Q: The target is an SRPBCC family protein, with this sequence: MKLSDSIEISARPETVFSWFTNLDRNYREWHPDHRDSYWLKGDSLSPGSVLYAEEYLHGKLHKLRYQMTEVLPNRHARFRILGAIGLLVPRGEFRVEPTETGARFTATLYPRCGRLLRLLMPGRVQALITHQEEEGRNLKKLLESGD

The starting binder is: HNNDPNESPEERRERERRLRILQALNDILMRLFDRLMEVENEAEENRRRRGPGNHDEEIEEYYARRMRRLTAAVERVMALMRAVA

Structure prediction before any mutation:
């Protein structure tokens, strides 16, 4: 199972992707539930770098460590989620695709046992889906106001 | 919710039994997951309090062992959930 959200942004693919190269500095403005972020390993969006990021989800603070596994500039950044959270959601991807009017941004997570978890705790799964959708809308608003 | 209109009463009873087992396993999974996150936070807090340059291999190994045991338990419960489903 995968959880994916796509949104069209009236900005160039390079503009969308470069926002993520500075994700440590941009993380707080991405969503009101986001908190501190900084690089634990490395200092840029490159394979092997680890981004620390904090967010509230379903009323609880989550401390996330994203290890970049593949970065193709202006196209995608793929990552593994380390630690306990990675046992439930081991990996994900941010993807940028050019469109006639700008770029399509797609965020994807690959939960383990996703169908079972959706059946057994639908409120938590829905909160994750809603948070992902809100991230997409907020990113669109941020990038379109500056472009 | 059941999508098979030809399900027998015995098939329905077995499906409902499996769902109850899955719910119990899910409760255990969430408790183990929460405990694992707590141990991760304790390990990080201990490192922060010790400060840079005060590496303690015995303390690091203590937390690593606890996290490995909890991770294995999480994996076993997830495997049981998949087998029951």
């Amino acid at each position: 199972m995968k959880l994916s959200d796509s949104i069209e942004i009236s900005a160039r693919p390079e503009t969308v992707f470069s926002w993520f190269t500075n994700l440590d500095r941009n993380y707080r403005e991405w969503h009101p539930d986001h908190r501190d972020s900084y690089w634990l390993k490395g200092d840029s969006l490159s394979p092997g770098s680890v981004l620390y990021a904090e967010e509230y989800l379903h009323g609880k603070l989550h401390k996330l460590r994203y290890q970049m596994t593949e970065v193709l500039p202006n196209r995608h950044a793929r990552f593994r989620i380390l630690g306990a959270i990675g046992l439930l959601v081991p990996r994900g991807e941010f993807r940028v695709e050019p469109t006639e009017t700008g770029a399509r941004f797609t965020a994807t997570l690959y939960p383990r046992c996703g169908r079972l978890l959706r059946l057994l705790m639908p409120g938590r799964v829905q909160a994750l889906i809603t948070h992902q959708e809100e991230e997409g809308r907020n990113l669109k608003k941020l990038l379109e106001s500056g472009d | 919710h059941n999508n098979d209109p030809n399900e027998s009463p015995e098939e329905r009873r077995e499906r409902e039994r499996r769902l109850r087992i899955l719910q119990a396993l899910n409760d255990i999974l969430m408790r183990l997951f929460d405990r694992l996150m707590e141990v991760e936070n304790e390990a990080e807090e201990n490192r922060r309090r010790r400060g840079p340059g005060n590496h303690d291999e015995e303390i690091e190994e203590y937390y690593a062992r606890r996290m490995r045991r909890l991770t294995a338990a999480v994996e076993r419960v997830m495997a049981l959930m998949r087998a029951v489903a």

A: Every structure and binding outcome here is a prediction, with no measurement behind it.

Q: What does L22F/V74L/R82A do? Binder Leu22 touches target Leu120, Val74 touches target Leu87, and Arg82 lies against target Cys113, near the like-charged Arg112.

A: This mutant scores far below the starting design, our baseline. It has no reliable placement on the target, so contacts cannot explain why.

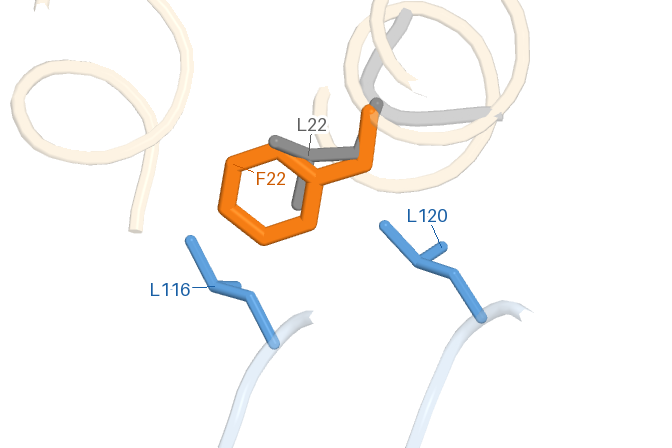
L22F overlaid on the baseline near target Leu116 and Leu120, with the old side chain gray, the new orange and target residues blue. Only one of the repeated predictions is pictured each time, with dashes for its possible hydrogen bonds; the text goes by what most predictions agree on, which may be fewer bonds.

Q: And L29N/D34Y/L36E? Binder Leu29 grazes target Leu88 and Leu117, Asp34 forms a salt bridge with target Lys60, and Leu36 rests on target Ala84.

A: It comes out far behind. Binder Tyr34 meets target Lys60 and hydrogen-bonds to Arg124, while Asn29 grazes target Leu88 and Glu36 stays on target Ala84. Putting polar groups against these nonpolar residues is probably costly.

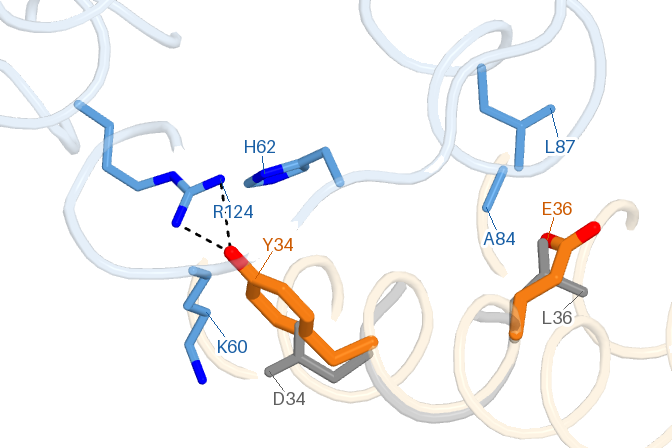
D34Y/L36E with target Lys60, Ala84 and Arg124.

Q: In Q23N/V74A/A85F, the old residues respectively brush target Leu120, rest on Leu87 and rest on Leu116. How does it fare?

A: It is expected to be a weaker binder. Its Phe85 reaches target Arg115, Leu116 and Leu119, but its Ala74 hardly reaches target Leu87. That lost packing may outweigh the gain at the binder's tip.

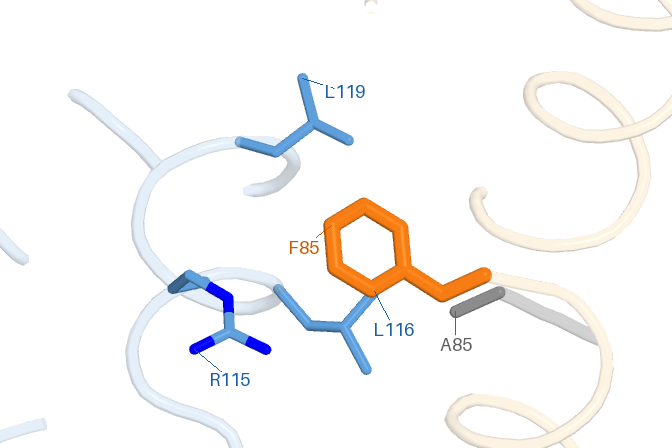
A85F with target Arg115, Leu116 and Leu119.

Q: What about L22Y/L36I/M37F? The two leucines touch target Leu120 and Ala84 respectively, and the methionine skims target Ala84 and Ile85.

A: It scores far below the baseline. The binder sits differently, with its Tyr22 on target Arg65 and Leu82, and its Ile36 and Phe37 without lasting partners. The new shapes may fit the original site poorly.

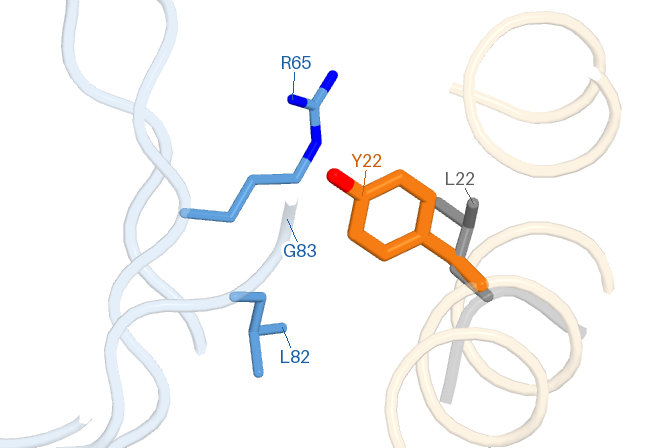
L22Y near target Arg65 and Leu82, with the old binder overlaid on the new pose.

Q: And D34E/M78D/R82N? Binder Asp34 pairs with target Lys60, Met78 touches target Leu88, Arg112 and Cys113, and Arg82 shares that cysteine.

A: It falls far behind, with no dependable docking. One plausible cause is the cost of burying the charge of binder Asp78 beside target Leu88.

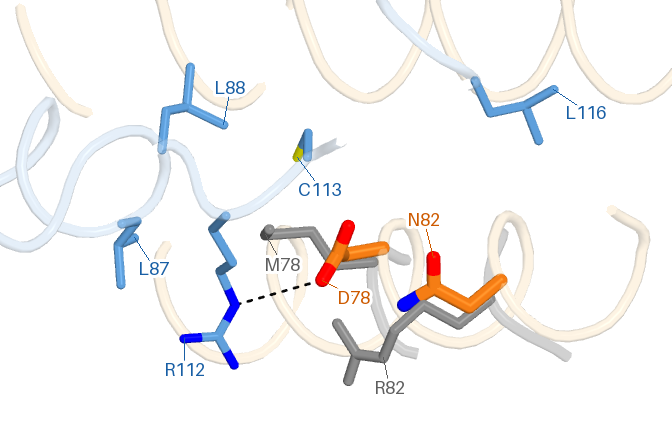
M78D/R82N with target Leu88, Arg112 and Cys113.

Q: What happens with N26A/M30F/R66M? Binder Asn26 touches target Leu120, Met30 touches target Met121, and Arg66 has no lasting partner.

A: It is expected to be a stronger binder and becomes the baseline. Its Ala26 touches target Leu120 and Met121, and its Phe30 spans target Leu88, Leu117, Met121 and Arg124. Binder Met66 stays out of contact. Binder Leu29 settles onto target Leu88 and Leu117, and Gln23 hydrogen-bonds to the target's Leu120 backbone. A small residue one turn from a large ring may let the helix nestle closer, though no substitution is isolated.

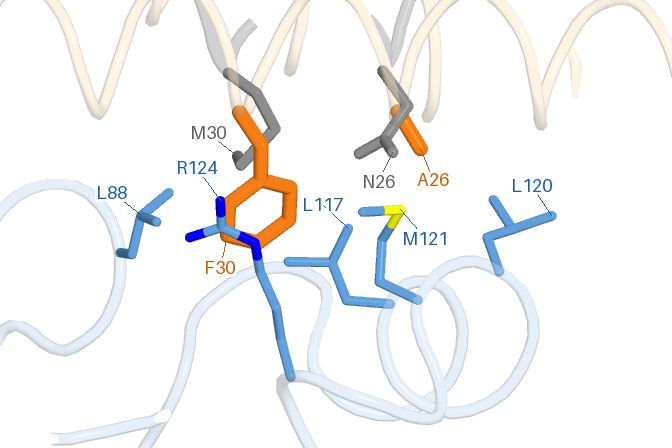
N26A/M30F with target Leu88, Leu117, Leu120, Met121 and Arg124.

Q: And L29R/F33I/M37Y? Binder Leu29 touches target Leu88 and Leu117, Phe33 covers target Ala84, Ile85 and Leu88, and Met37 meets target His62 and Ile85.

A: It scores far below the new baseline and cannot be placed with confidence. Arginine's charge probably suits those two target leucines badly.

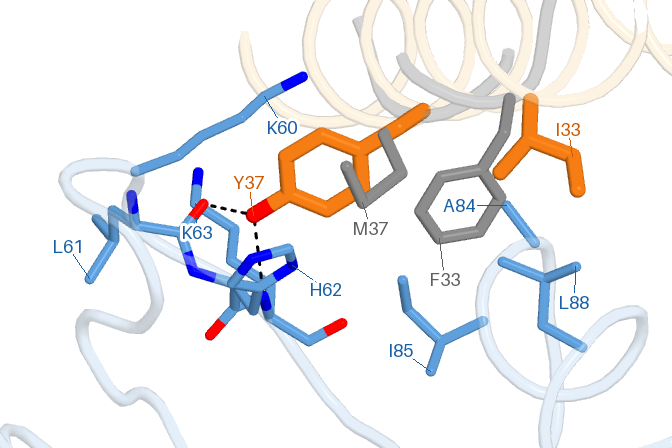
F33I/M37Y with target His62, Ala84, Ile85 and Leu88.

Q: How about F33M/E75R/M81Y? Besides that phenylalanine, it replaces binder Glu75, paired with target Arg112, and Met81, on target Leu116.

A: It comes out far behind. Binder Met33 trades target Ile85 for Leu87, and Arg75 loses the salt bridge. Binder Tyr81 gains packing and a hydrogen bond to the target's Leu117 backbone, but Phe30 leaves target Leu88. The bulky tyrosine may disturb the surrounding fit.

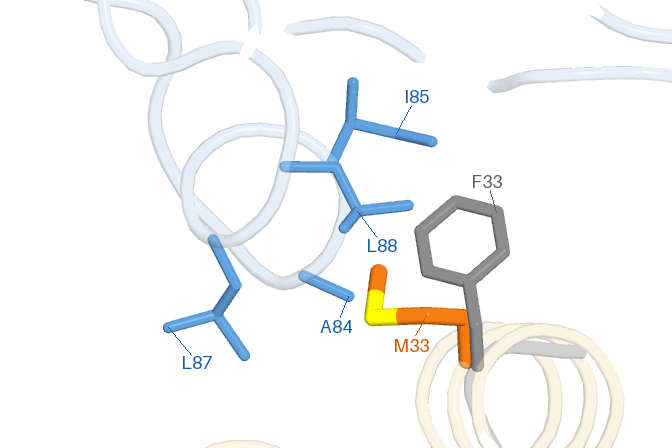
F33M with target Ala84, Ile85, Leu87 and Leu88.

Q: And Q23E/F30I/E40Y? Binder Gln23 and Glu40 hydrogen-bond to the target backbone at Leu120 and Ala84 respectively, while Phe30 covers the patch around target Met121.

A: It is predicted to be a much weaker binder, with no trustworthy pose. Both backbone bonds and the ring's packing could be at stake.

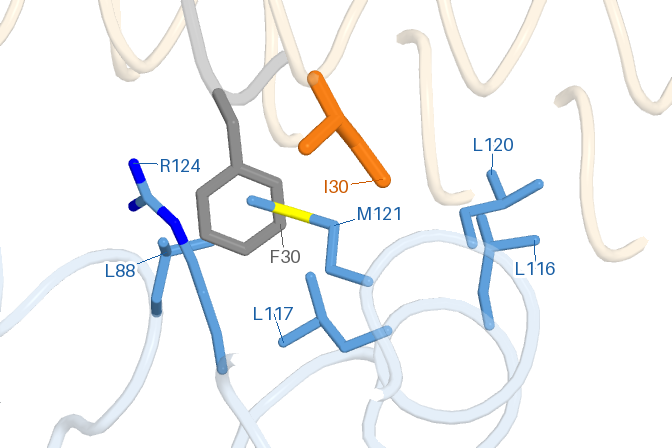
F30I with target Leu88, Leu117, Met121 and Arg124.

Q: What of F30Q/M37H/M78D? It replaces the same ring, plus the methionines on target His62 and Ile85 and on target Leu88, Arg112 and Cys113.

A: It scores far below, and its placement is uncertain. Removing so much nonpolar surface is a likely reason.

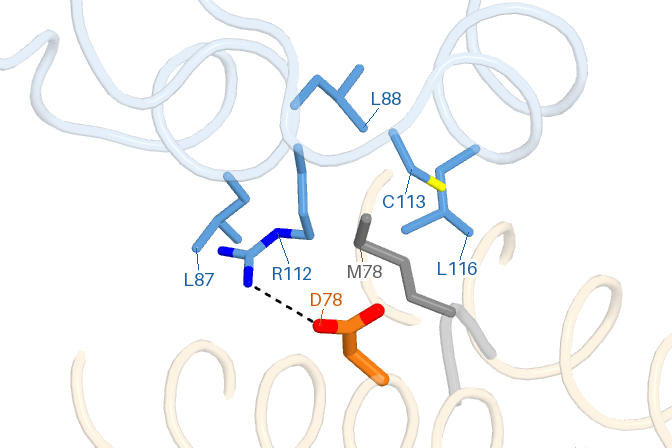
M78D with target Leu88, Arg112 and Cys113.

Q: And L22Y/L29I/E44P? Binder Leu22 touches target Leu116 and Leu120, Leu29 touches target Leu88 and Leu117, and Glu44 grazes target Lys63.

A: It lands far behind. The binder shifts: its Tyr22 keeps only target Leu116, and its Ile29 just brushes target Leu88. Binder Pro44 makes no lasting contact and, lacking a backbone NH, may distort the helix.

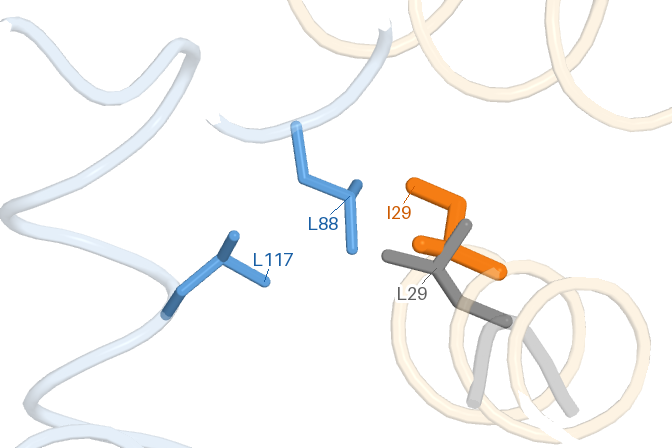
L29I with target Leu88 and Leu117.

Q: What does F33L/E40G/M78A do? Binder Phe33 and Met78 share target Leu88, and Glu40 lies on target Gly83 and Ala84.

A: It scores far below the baseline, without a reliable pose. All three side chains shrink, which probably removes too much packing.

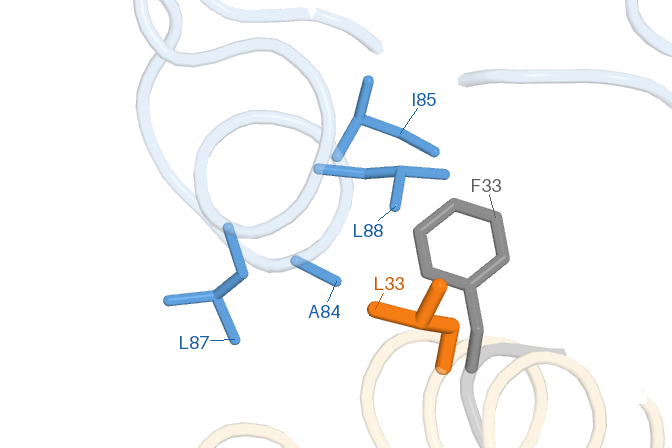
F33L with target Ala84, Ile85 and Leu88.

Q: And Q23H/F30M/M78L? Binder Gln23 bonds to the target's Leu120 backbone, while Phe30 and Met78 both reach target Leu88, among other partners.

A: It comes out about level, so the baseline stays. Binder His23 touches target Leu120 without the bond, Met30 keeps target Met121 and Arg124, and Leu78 keeps target Leu88 and Cys113. Neither the bond nor the ring seems indispensable in this combination.

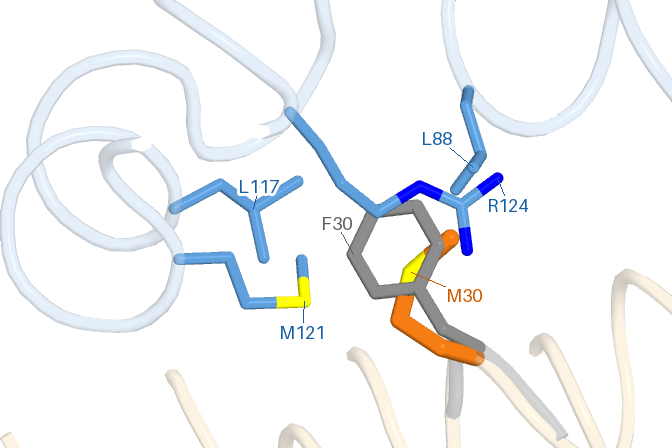
F30M with target Leu88, Leu117, Met121 and Arg124.

Q: How about H1I/E40N/T71Y? Binder His1 has no lasting partner, Glu40 bonds to the target's Ala84 backbone, and Thr71 touches target Leu87.

A: It is expected to be a much weaker binder. Its Asn40 only grazes target Lys63, and its Tyr71 takes over the bond to target Ala84. Binder Phe30 and Met37 lose some packing, so the replacement bond apparently does not preserve the fit.

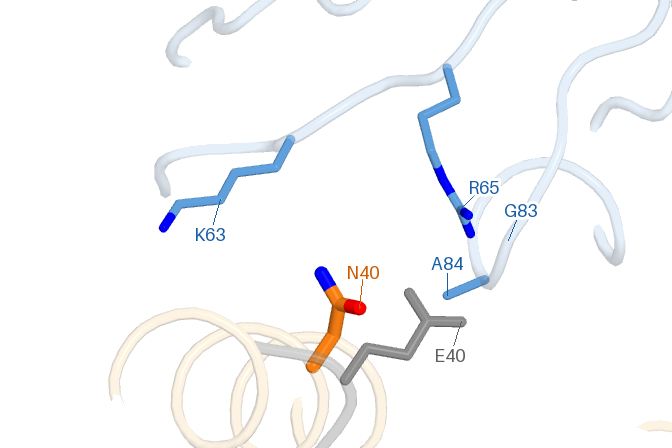
E40N with target Lys63, Gly83 and Ala84.

Q: And L22H/A26V/F33M? Binder Leu22 touches target Leu116 and Leu120, Ala26 touches target Leu120 and Met121, and Phe33 covers target Ala84, Ile85 and Leu88.

A: It scores below the baseline. Binder His22 keeps both partners and Val26 adds target Leu117, but Met33 loses target Ile85. Binder Gln23, Leu29 and Phe30 also lose contacts, perhaps because valine props the helix away.

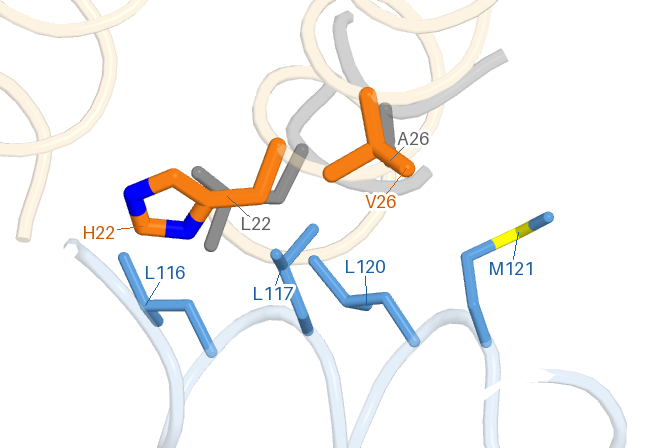
L22H/A26V with target Leu116, Leu117, Leu120 and Met121.

Q: What about F33R/M37E/M78Q? Binder Phe33 covers target Ala84, Ile85 and Leu88, Met37 meets target His62 and Ile85, and Met78 touches target Leu88, Arg112 and Cys113.

A: It comes out ahead in the prediction and becomes the baseline. Binder Arg33 keeps the ring's partners, presumably through its long hydrocarbon stem, despite lying near target Arg124. Binder Glu37 keeps its packing and hydrogen-bonds to target His62. Binder Gln78 bonds to the target's Leu87 backbone and touches Arg112. These bonds may outweigh the salt bridges lost by binder Asp34 and Glu75, but credit belongs to the three substitutions together.

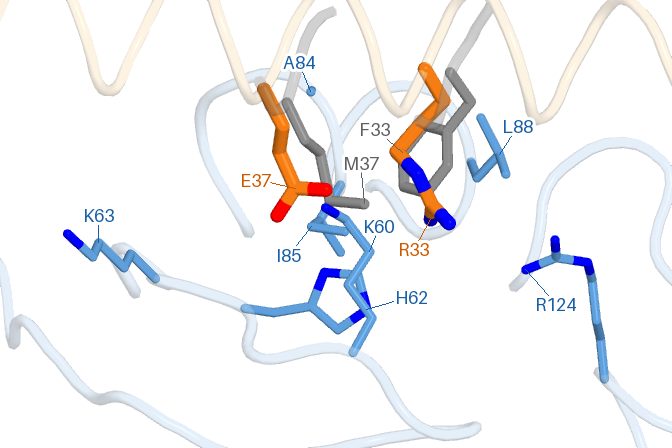
F33R/M37E with target His62, Ala84, Ile85, Leu88 and Arg124.

Q: And F30Y/D34F/R82N? Binder Phe30 covers the patch around target Met121, Asp34 touches target Lys60, and Arg82 skims target Arg112 and Cys113.

A: It falls far behind, with no convincing placement. Tyrosine's hydroxyl may suit that largely nonpolar patch poorly, though there are no dependable contacts to confirm this.

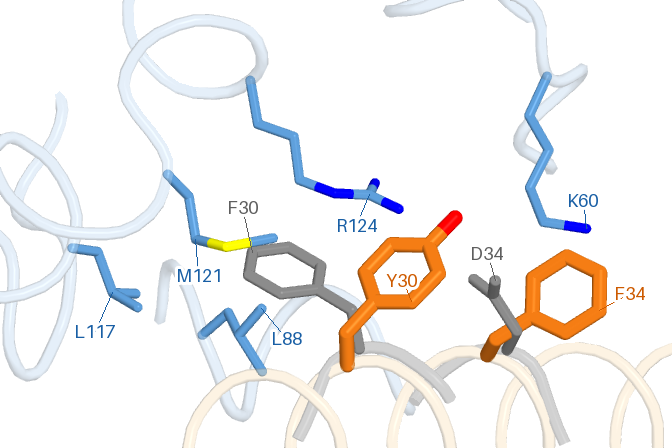
F30Y/D34F overlaid on the baseline near target Lys60, Leu88, Leu117 and Met121.

Q: How does L22V/R33L/Q78W fare? Binder Leu22 touches target Leu116 and Leu120, Arg33 covers target Ala84, Ile85 and Leu88, and Gln78 bonds to the target's Leu87 backbone.

A: It scores far below the baseline. Binder Val22 loses target Leu116, Leu33 trades target Ile85 for Leu87, and Trp78 exchanges the bond for broader packing. Salt bridges form elsewhere, but binder Ala26 leaves target Leu120 and Met121, suggesting that tryptophan wedges the surfaces apart.

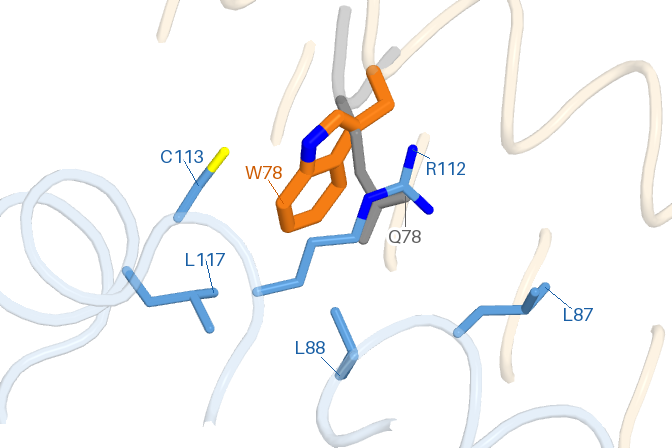
Q78W with target Leu87, Leu88, Arg112, Cys113 and Leu117.

Q: And E37D/N41H/E75V? Binder Glu37 bonds to target His62, while Asn41 and Glu75 brush target Lys63 and Leu87 respectively.

A: It is predicted to be a much weaker binder. Its His41 hydrogen-bonds to target Lys63 and its Val75 has no lasting partner. Binder Asp37 loses the bond to target His62, probably because it is one carbon too short.

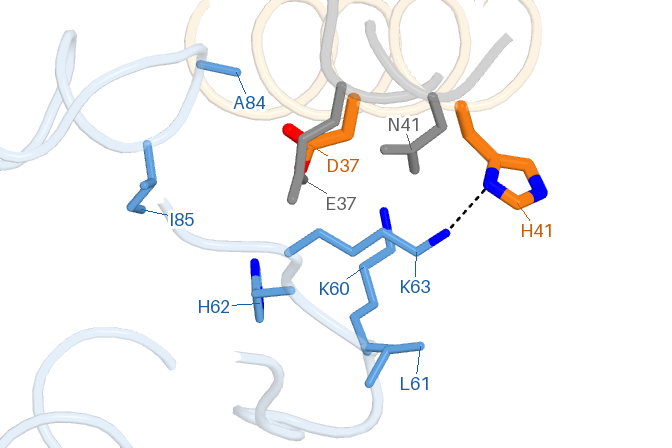
E37D/N41H with target His62, Lys63 and Ile85.

Q: Which design is best overall?

A: The one combining N26A/M30F/R66M with F33R/M37E/M78Q. It scores above the start and has a confidently predicted interface: HNNDPNESPEERRERERRLRILQALADILFRLRDRLEEVENEAEENRRRRGPGNHDEEIEEYYARMMRRLTAAVERVQALMRAVA

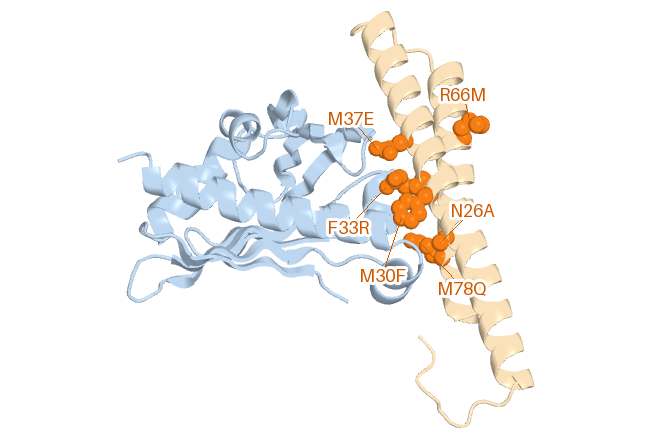
The final complex, with the target pale blue, the binder pale orange and side chains that differ from the start as orange spheres.

Q: What does this target want from a binder?

A: The predictions favor close nonpolar packing on target Leu88, Leu116, Leu117, Leu120 and Met121. The binder supplies it with leucines at 22 and 29, a small alanine at 26 and phenylalanine at 30, where methionine also serves in one combination. Binder Thr71 and Val74 cover target Leu87.

Alongside these, they favor long side chains that can both pack and carry a polar tip: binder Arg33 across target Ala84, Ile85 and Leu88, Glu37 reaching target His62, and Glu40 and Gln78 bonding to the target backbone.

They disfavor mutants with rings at binder position 22, polar residues at 29, aspartate at 37 or 78, a replacement for Glu40, or proline within the first helix. Extra contacts or salt bridges do not ensure a gain when existing packing is lost. Since the substitutions all come in groups, each preference remains an inference.